Target, a DUF2171 domain-containing protein: MSIAWIRKSYNVPAKVGGRVEYTGDGKSEFGTITSATNGRLNIRLDRFKHPMPFHPTWKLRYLDSEATQ

Starting minibinder: SKKTITITIKDDAPPSDEDAENILKTLVKVLKADGAKIKKATVNGNTLTLTAPNVIIIVTLTGGIGSAAVRAYKKVKKALD

Nothing here was measured: every structure and every effect on binding was a computed prediction.

## Variant 1: D34G

The D34G variant's binding to the target was predicted to underperform the starting design by a wide margin. D34, in the binder's first helix, had formed a hydrogen bond with target H50. With glycine there, the binder could not be placed reliably on the target. Losing that bond may have mattered, as may the flexibility glycine brings to a helix. The starting design remained the running best.

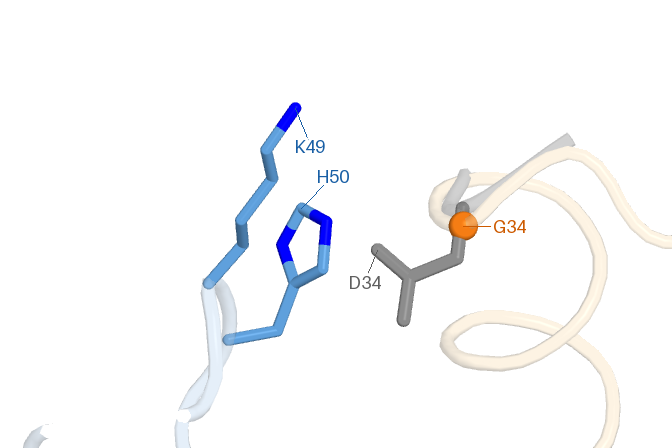
D34G laid onto the earlier design's pose, with the old side chain gray, the new residue orange, and target K49 and H50 blue. In every panel, a dashed line is a polar contact in that particular model; the text goes by what most predictions agree on, which may be fewer bonds.

## Variant 2: S16D

Once S16D was in the sequence, predicted affinity was higher. This loop serine had only grazed target R40 and H55, whereas aspartate formed a salt bridge with R40 and rested against H55. Binder V70 also shifted from target L45 to Y22. Placing a negative charge beside the arginine was the likeliest source of the gain, and S16D was carried forward.

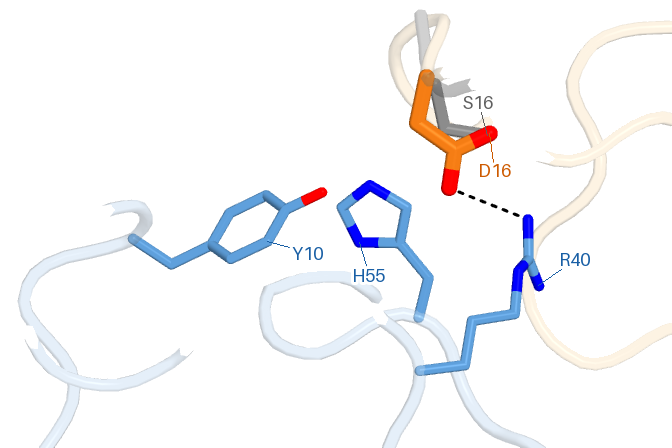
S16D with target Y10, R40 and H55.

## Variant 3: I65D

Computed against the running best, I65D was negative for binding. In the loop before the binder's second helix, I65 had both packed against target R40 and hydrogen-bonded to it through the backbone. Aspartate kept only the backbone bond and formed no salt bridge, a reminder that opposite charges need suitable geometry to pair.

Binder A69 gained contact with target M52, but binder T26 left target P53, and the hydrogen bonds from binder D12 to target W58 and from binder G66 to target R40 disappeared. Isoleucine may have helped seat the loop, and it was retained.

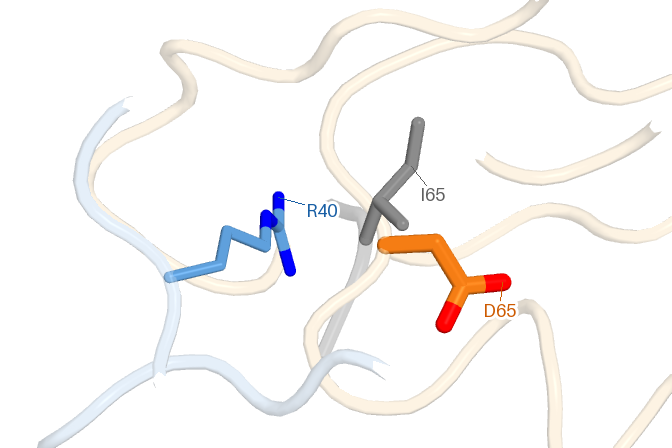
I65D beside target R40.

## Variant 4: D81N

In predicted binding, the D81N variant outperformed the running best. Neither residue made lasting contact with the target from this position at the binder's C-terminus. Elsewhere, binder S67 traded its hydrogen bond to target Y22 for one to the backbone of target H55, while binder G66 lost its backbone bond to H55. The mutation removed a negative charge, but the contacts did not explain the improvement. D81N joined S16D in the running best.

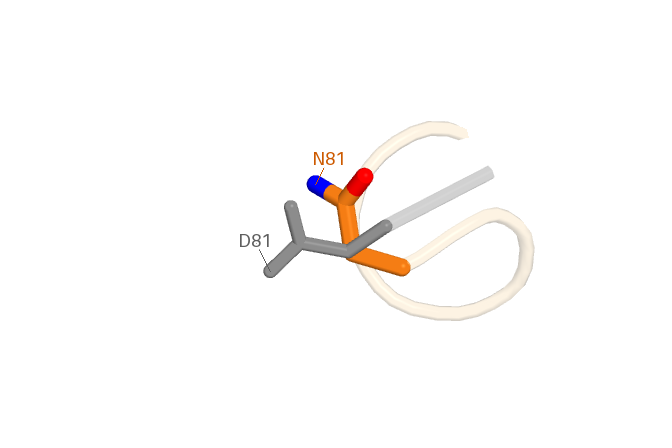
D81N, with no target residue near enough to be drawn.

## Variant 5: I65R

With I65R in the sequence, modelled affinity was lower. In the running best, binder I65 now held target R40 only through a backbone hydrogen bond, and arginine reduced this to a glancing contact. Binder P14 lost its backbone bond to target H55, and binder E18 and I23 stopped packing against target R40 and P53, respectively. Repulsion from R40 was possible, but since aspartate had also fared poorly, a preference for a nonpolar side chain better fitted both results. I65 stayed.

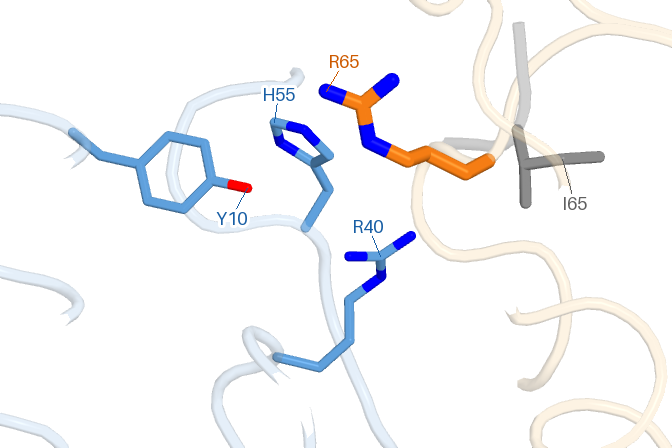
I65R with target Y10, R40 and H55.

## Variant 6: S67A

The computed outcome for S67A against the running best was strongly positive for binding. Binder S67, just ahead of the second helix, had sat among the aromatic rings of target Y22, F54 and W58 while hydrogen-bonding to the backbone of target H55. Alanine gave up that bond but kept the aromatic contacts.

Nearby, binder G66 recovered its backbone bond to H55, and binder I65 and R71 packed against target R40 and D25, respectively, although binder P14 lost its bond to H55. Burying a hydroxyl is costly because it must shed water, so a simple methyl group probably suited this pocket better. S67A was carried forward.

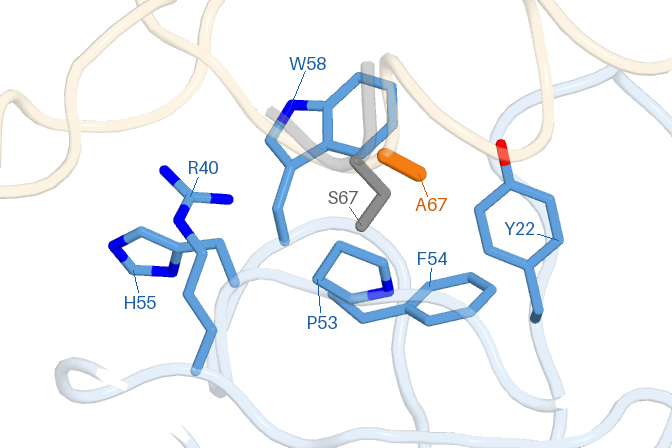
S67A among target Y22, R40, P53, F54, H55 and W58.

## Variant 7: D12I

The D12I variant's modelled binding fell far short of the running best. D12, on the binder's first strand, had hydrogen-bonded to target W58, whereas isoleucine merely lay against it. Target R40 also lost its packing with binder E18 and its bond to the backbone of binder G66. Tryptophan's ring NH can donate a hydrogen bond, and nonpolar contact apparently could not substitute for a polar partner. The mutation was dropped.

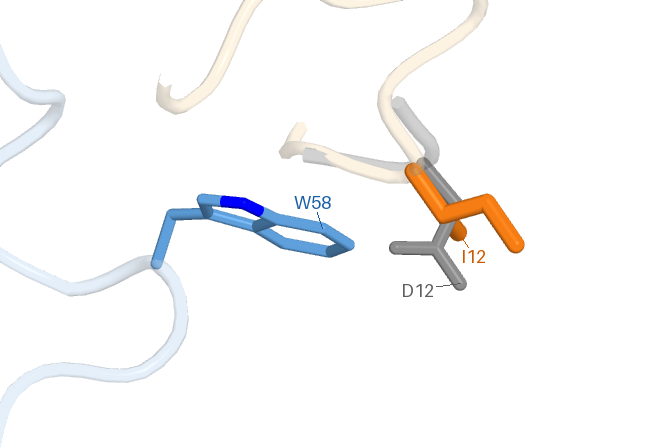
D12I next to target W58.

## Variant 8: R71K

Once R71K was in place, expected affinity was essentially unchanged. R71, in the binder's second helix, had packed against target D25 and W58 and formed a salt bridge with D25. Lysine preserved the packing but exchanged the bridge for a hydrogen bond to the backbone of target G24, and binder P14 regained its backbone bond to target H55. These gains and losses plausibly cancelled. The running best kept R71.

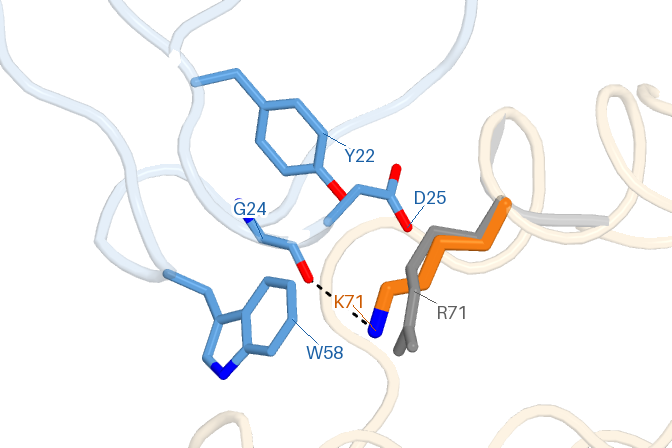
R71K with target Y22, G24, D25 and W58.

## Variant 9: A67E

Computed against the running best, A67E was strongly negative for binding. At this loop position, glutamate still touched target Y22 and F54 and added hydrogen bonds to Y22 and W58, but alanine's packing against W58 was gone. Binder D12 lost its own bond to W58, and binder V30 and V70 parted from target M52 and Y22, respectively. Fitting a larger, charged group into the aromatic pocket probably cost more than the new bonds repaid. A67 was retained.

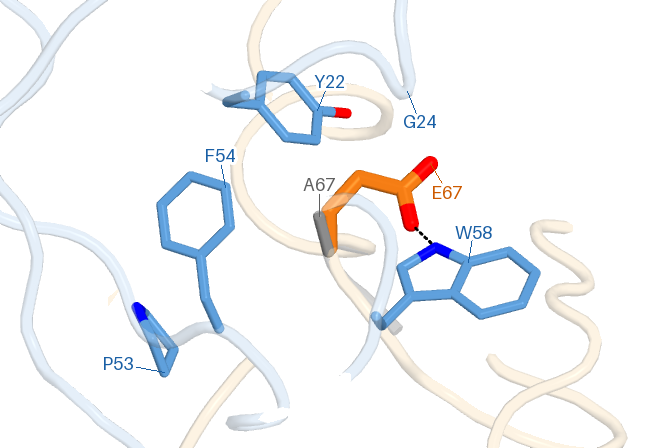
A67E among target Y22, G24, P53, F54 and W58.

## Variant 10: E18Q

The E18Q variant's predicted binding paralleled that of the running best. E18, in a binder loop, had hydrogen-bonded to target N38 and leaned on target R40. Glutamine kept only the contact with R40. Neither the charge nor the bond seemed to contribute much, perhaps because binder D16 already paired with that arginine. The mutation was not adopted.

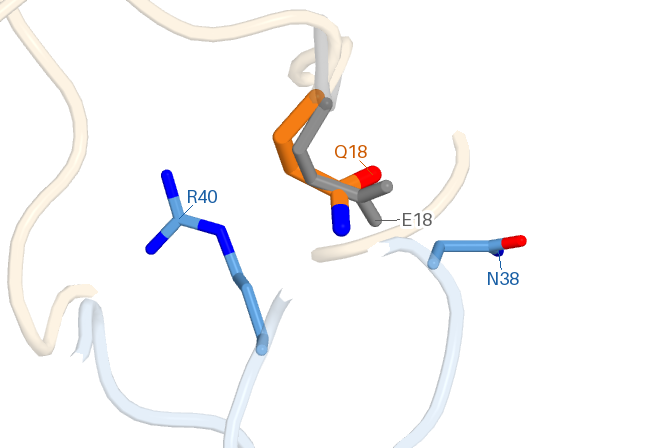
E18Q beside target N38 and R40.

## Variant 11: D12T

With D12T in the sequence, computed affinity stayed about the same. Threonine preserved the hydrogen bond from the binder's first strand to target W58. The comparison with isoleucine was instructive: both side chains are uncharged and branched at the beta carbon, but only threonine has a hydroxyl. This suggested that the position needed hydrogen bonding more than negative charge. D12 remained in the running best.

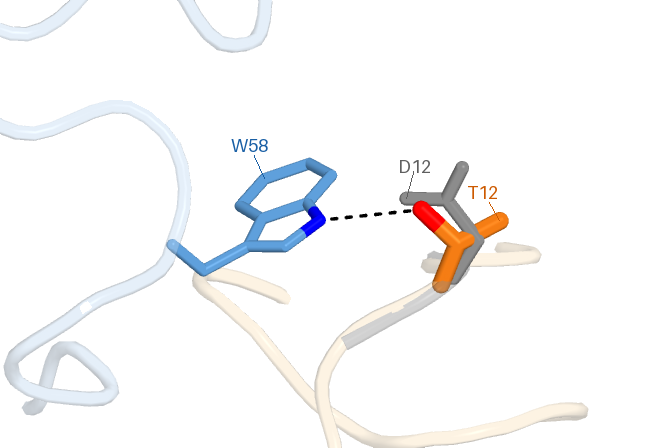
D12T next to target W58.

## Variant 12: G66T

Set against the running best, G66T was computed to be sharply negative for binding. The backbone of this binder loop glycine had hydrogen-bonded to target R40 and to the backbone of target H55. The threonine variant gave no trustworthy arrangement of the complex, so its contacts could not be read. Glycine may have allowed a close approach, or a backbone conformation, that a side chain obstructed. G66 was kept.

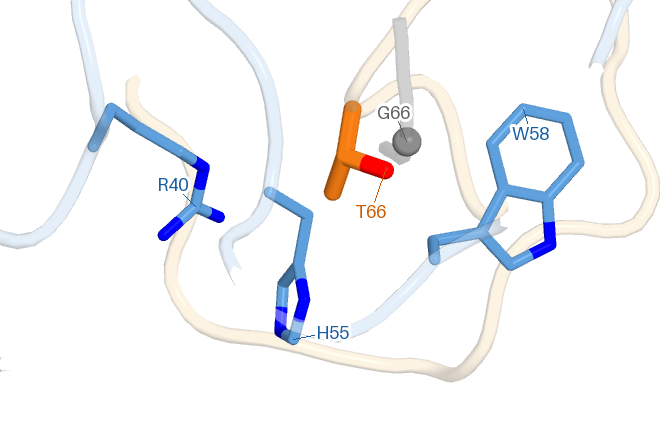
G66T with target R40, H55 and W58.

## Variant 13: G66I

The G66I variant was predicted to underperform the running best severely in binding. Where glycine had tied the binder loop to target R40 and H55, isoleucine left the binder's placement uncertain. A polar and a nonpolar replacement had now behaved alike, which pointed to size or backbone geometry as the problem. Both were beta-branched, however, so they said little about a smaller residue such as alanine. Glycine again stayed.

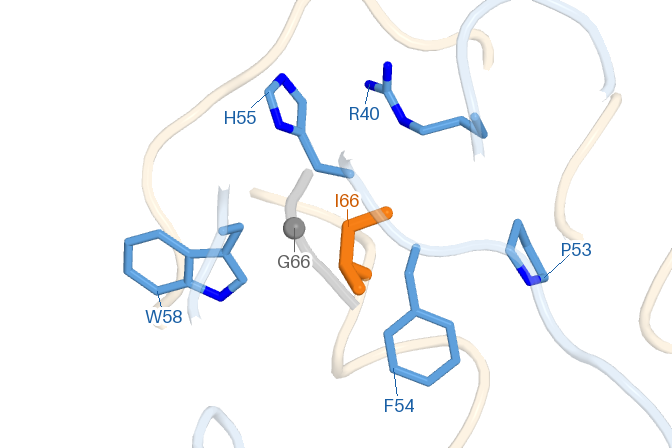
G66I with target R40, P53, F54, H55 and W58.

## Variant 14: K74W

Once K74W was introduced, predicted affinity was lower. From the binder's second helix, K74 had formed salt bridges with target D25 and E29 and lain against target F48, though it also sat near the positive charge of target R47. Tryptophan retained only the F48 contact, and binder V70 and Y73 lost touch with target Y22 and M52, respectively. The salt bridges were probably worth more than any relief from repulsion, and the bulky ring may have disturbed its neighbours. K74 was retained.

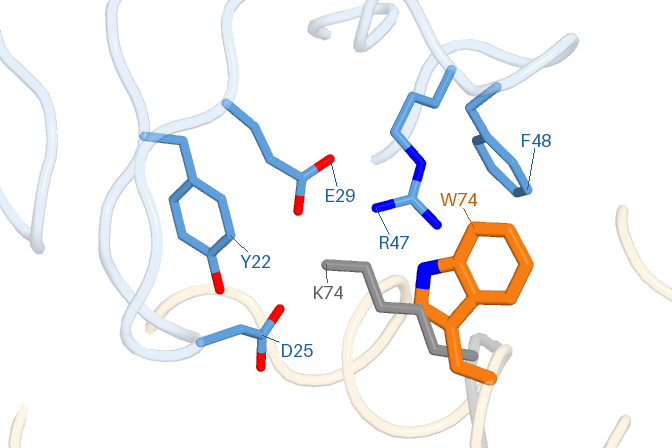
K74W with target Y22, D25, E29, R47 and F48.

## Variant 15: V70A

The computed effect of V70A, relative to the running best, was negative for binding. V70, in the binder's second helix, had nestled against target Y22, F48, M52 and F54. Alanine still reached M52 and F54 but not Y22 or F48. The shorter side chain presumably left this hydrophobic patch underfilled, and the mutation was discarded.

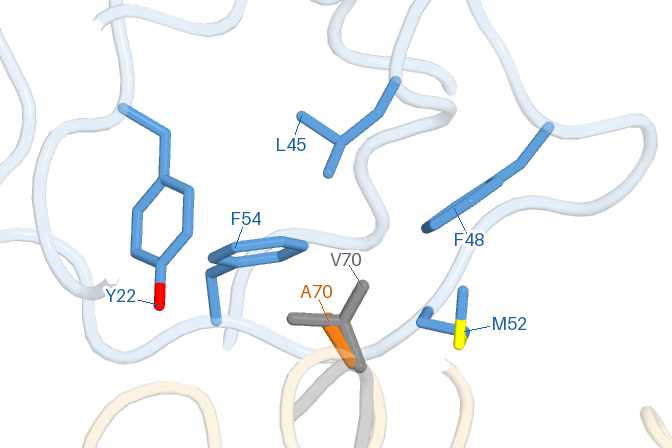
V70A among target Y22, L45, F48, M52 and F54.

## Variant 16: D34Y

In modelled binding, the D34Y variant underperformed the running best. By this stage, D34 in the binder's first helix only brushed target K49 and H50. Tyrosine packed against both and hydrogen-bonded to their backbones, so the contacts did not account for the decline. Together with D34G, this hinted that aspartate had some role beyond direct contact, perhaps in local structure or charge. D34 stayed.

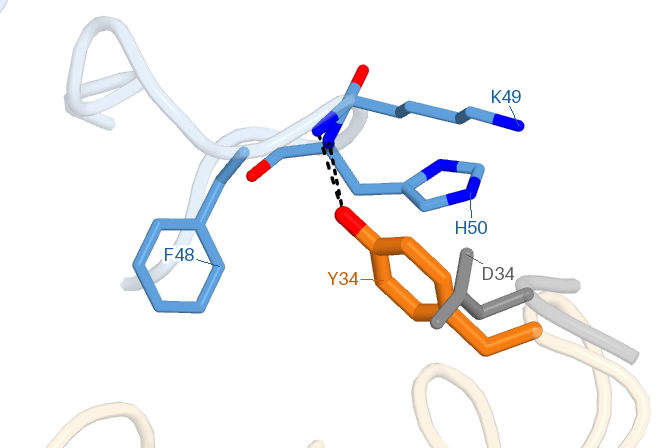
D34Y beside target F48, K49 and H50.

## What the predictions favored

The best design overall carried S16D, S67A and D81N, and its predicted binding was far better than that of the starting design.

Its sequence: SKKTITITIKDDAPPDDEDAENILKTLVKVLKADGAKIKKATVNGNTLTLTAPNVIIIVTLTGGIGAAAVRAYKKVKKALN

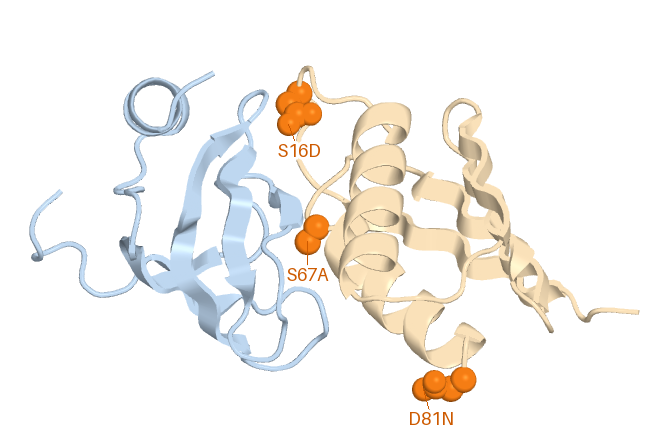
The whole final complex, with the target pale blue, the binder pale orange, and the side chains changed by S16D, S67A and D81N as orange spheres.

The predictions favored a compact binder loop at the centre of the interface. Nonpolar I65 lay against target R40, binder G66 offered its backbone to target R40 and H55, and binder A67 fitted among target Y22, F54 and W58. Charge at binder position 65, beta-branched residues at 66 and polar side chains at 67, especially glutamate, were all disfavored.

Along the binder's second helix, the models preferred valine to alanine at position 70, where it covered target Y22, F48, M52 and F54. They preferred lysine to tryptophan at binder position 74, within reach of target D25 and E29. Binder I23, T26, V30, A33, A69 and Y73 added packing across target F48, H50, M52 and P53, although no mutation tested them.

Around this core, the predictions favored an acidic residue at binder position 16 to pair with target R40, and a hydrogen-bonding residue, aspartate or threonine, at binder position 12 for target W58. The binder tolerated glutamine at 18 and lysine at 71, while its preferences for aspartate at 34 and asparagine at 81 lacked a clear explanation. Extra hydrogen bonds alone did not ensure better predicted binding, which seemed to depend more on matching each side chain's size and polarity to its surroundings.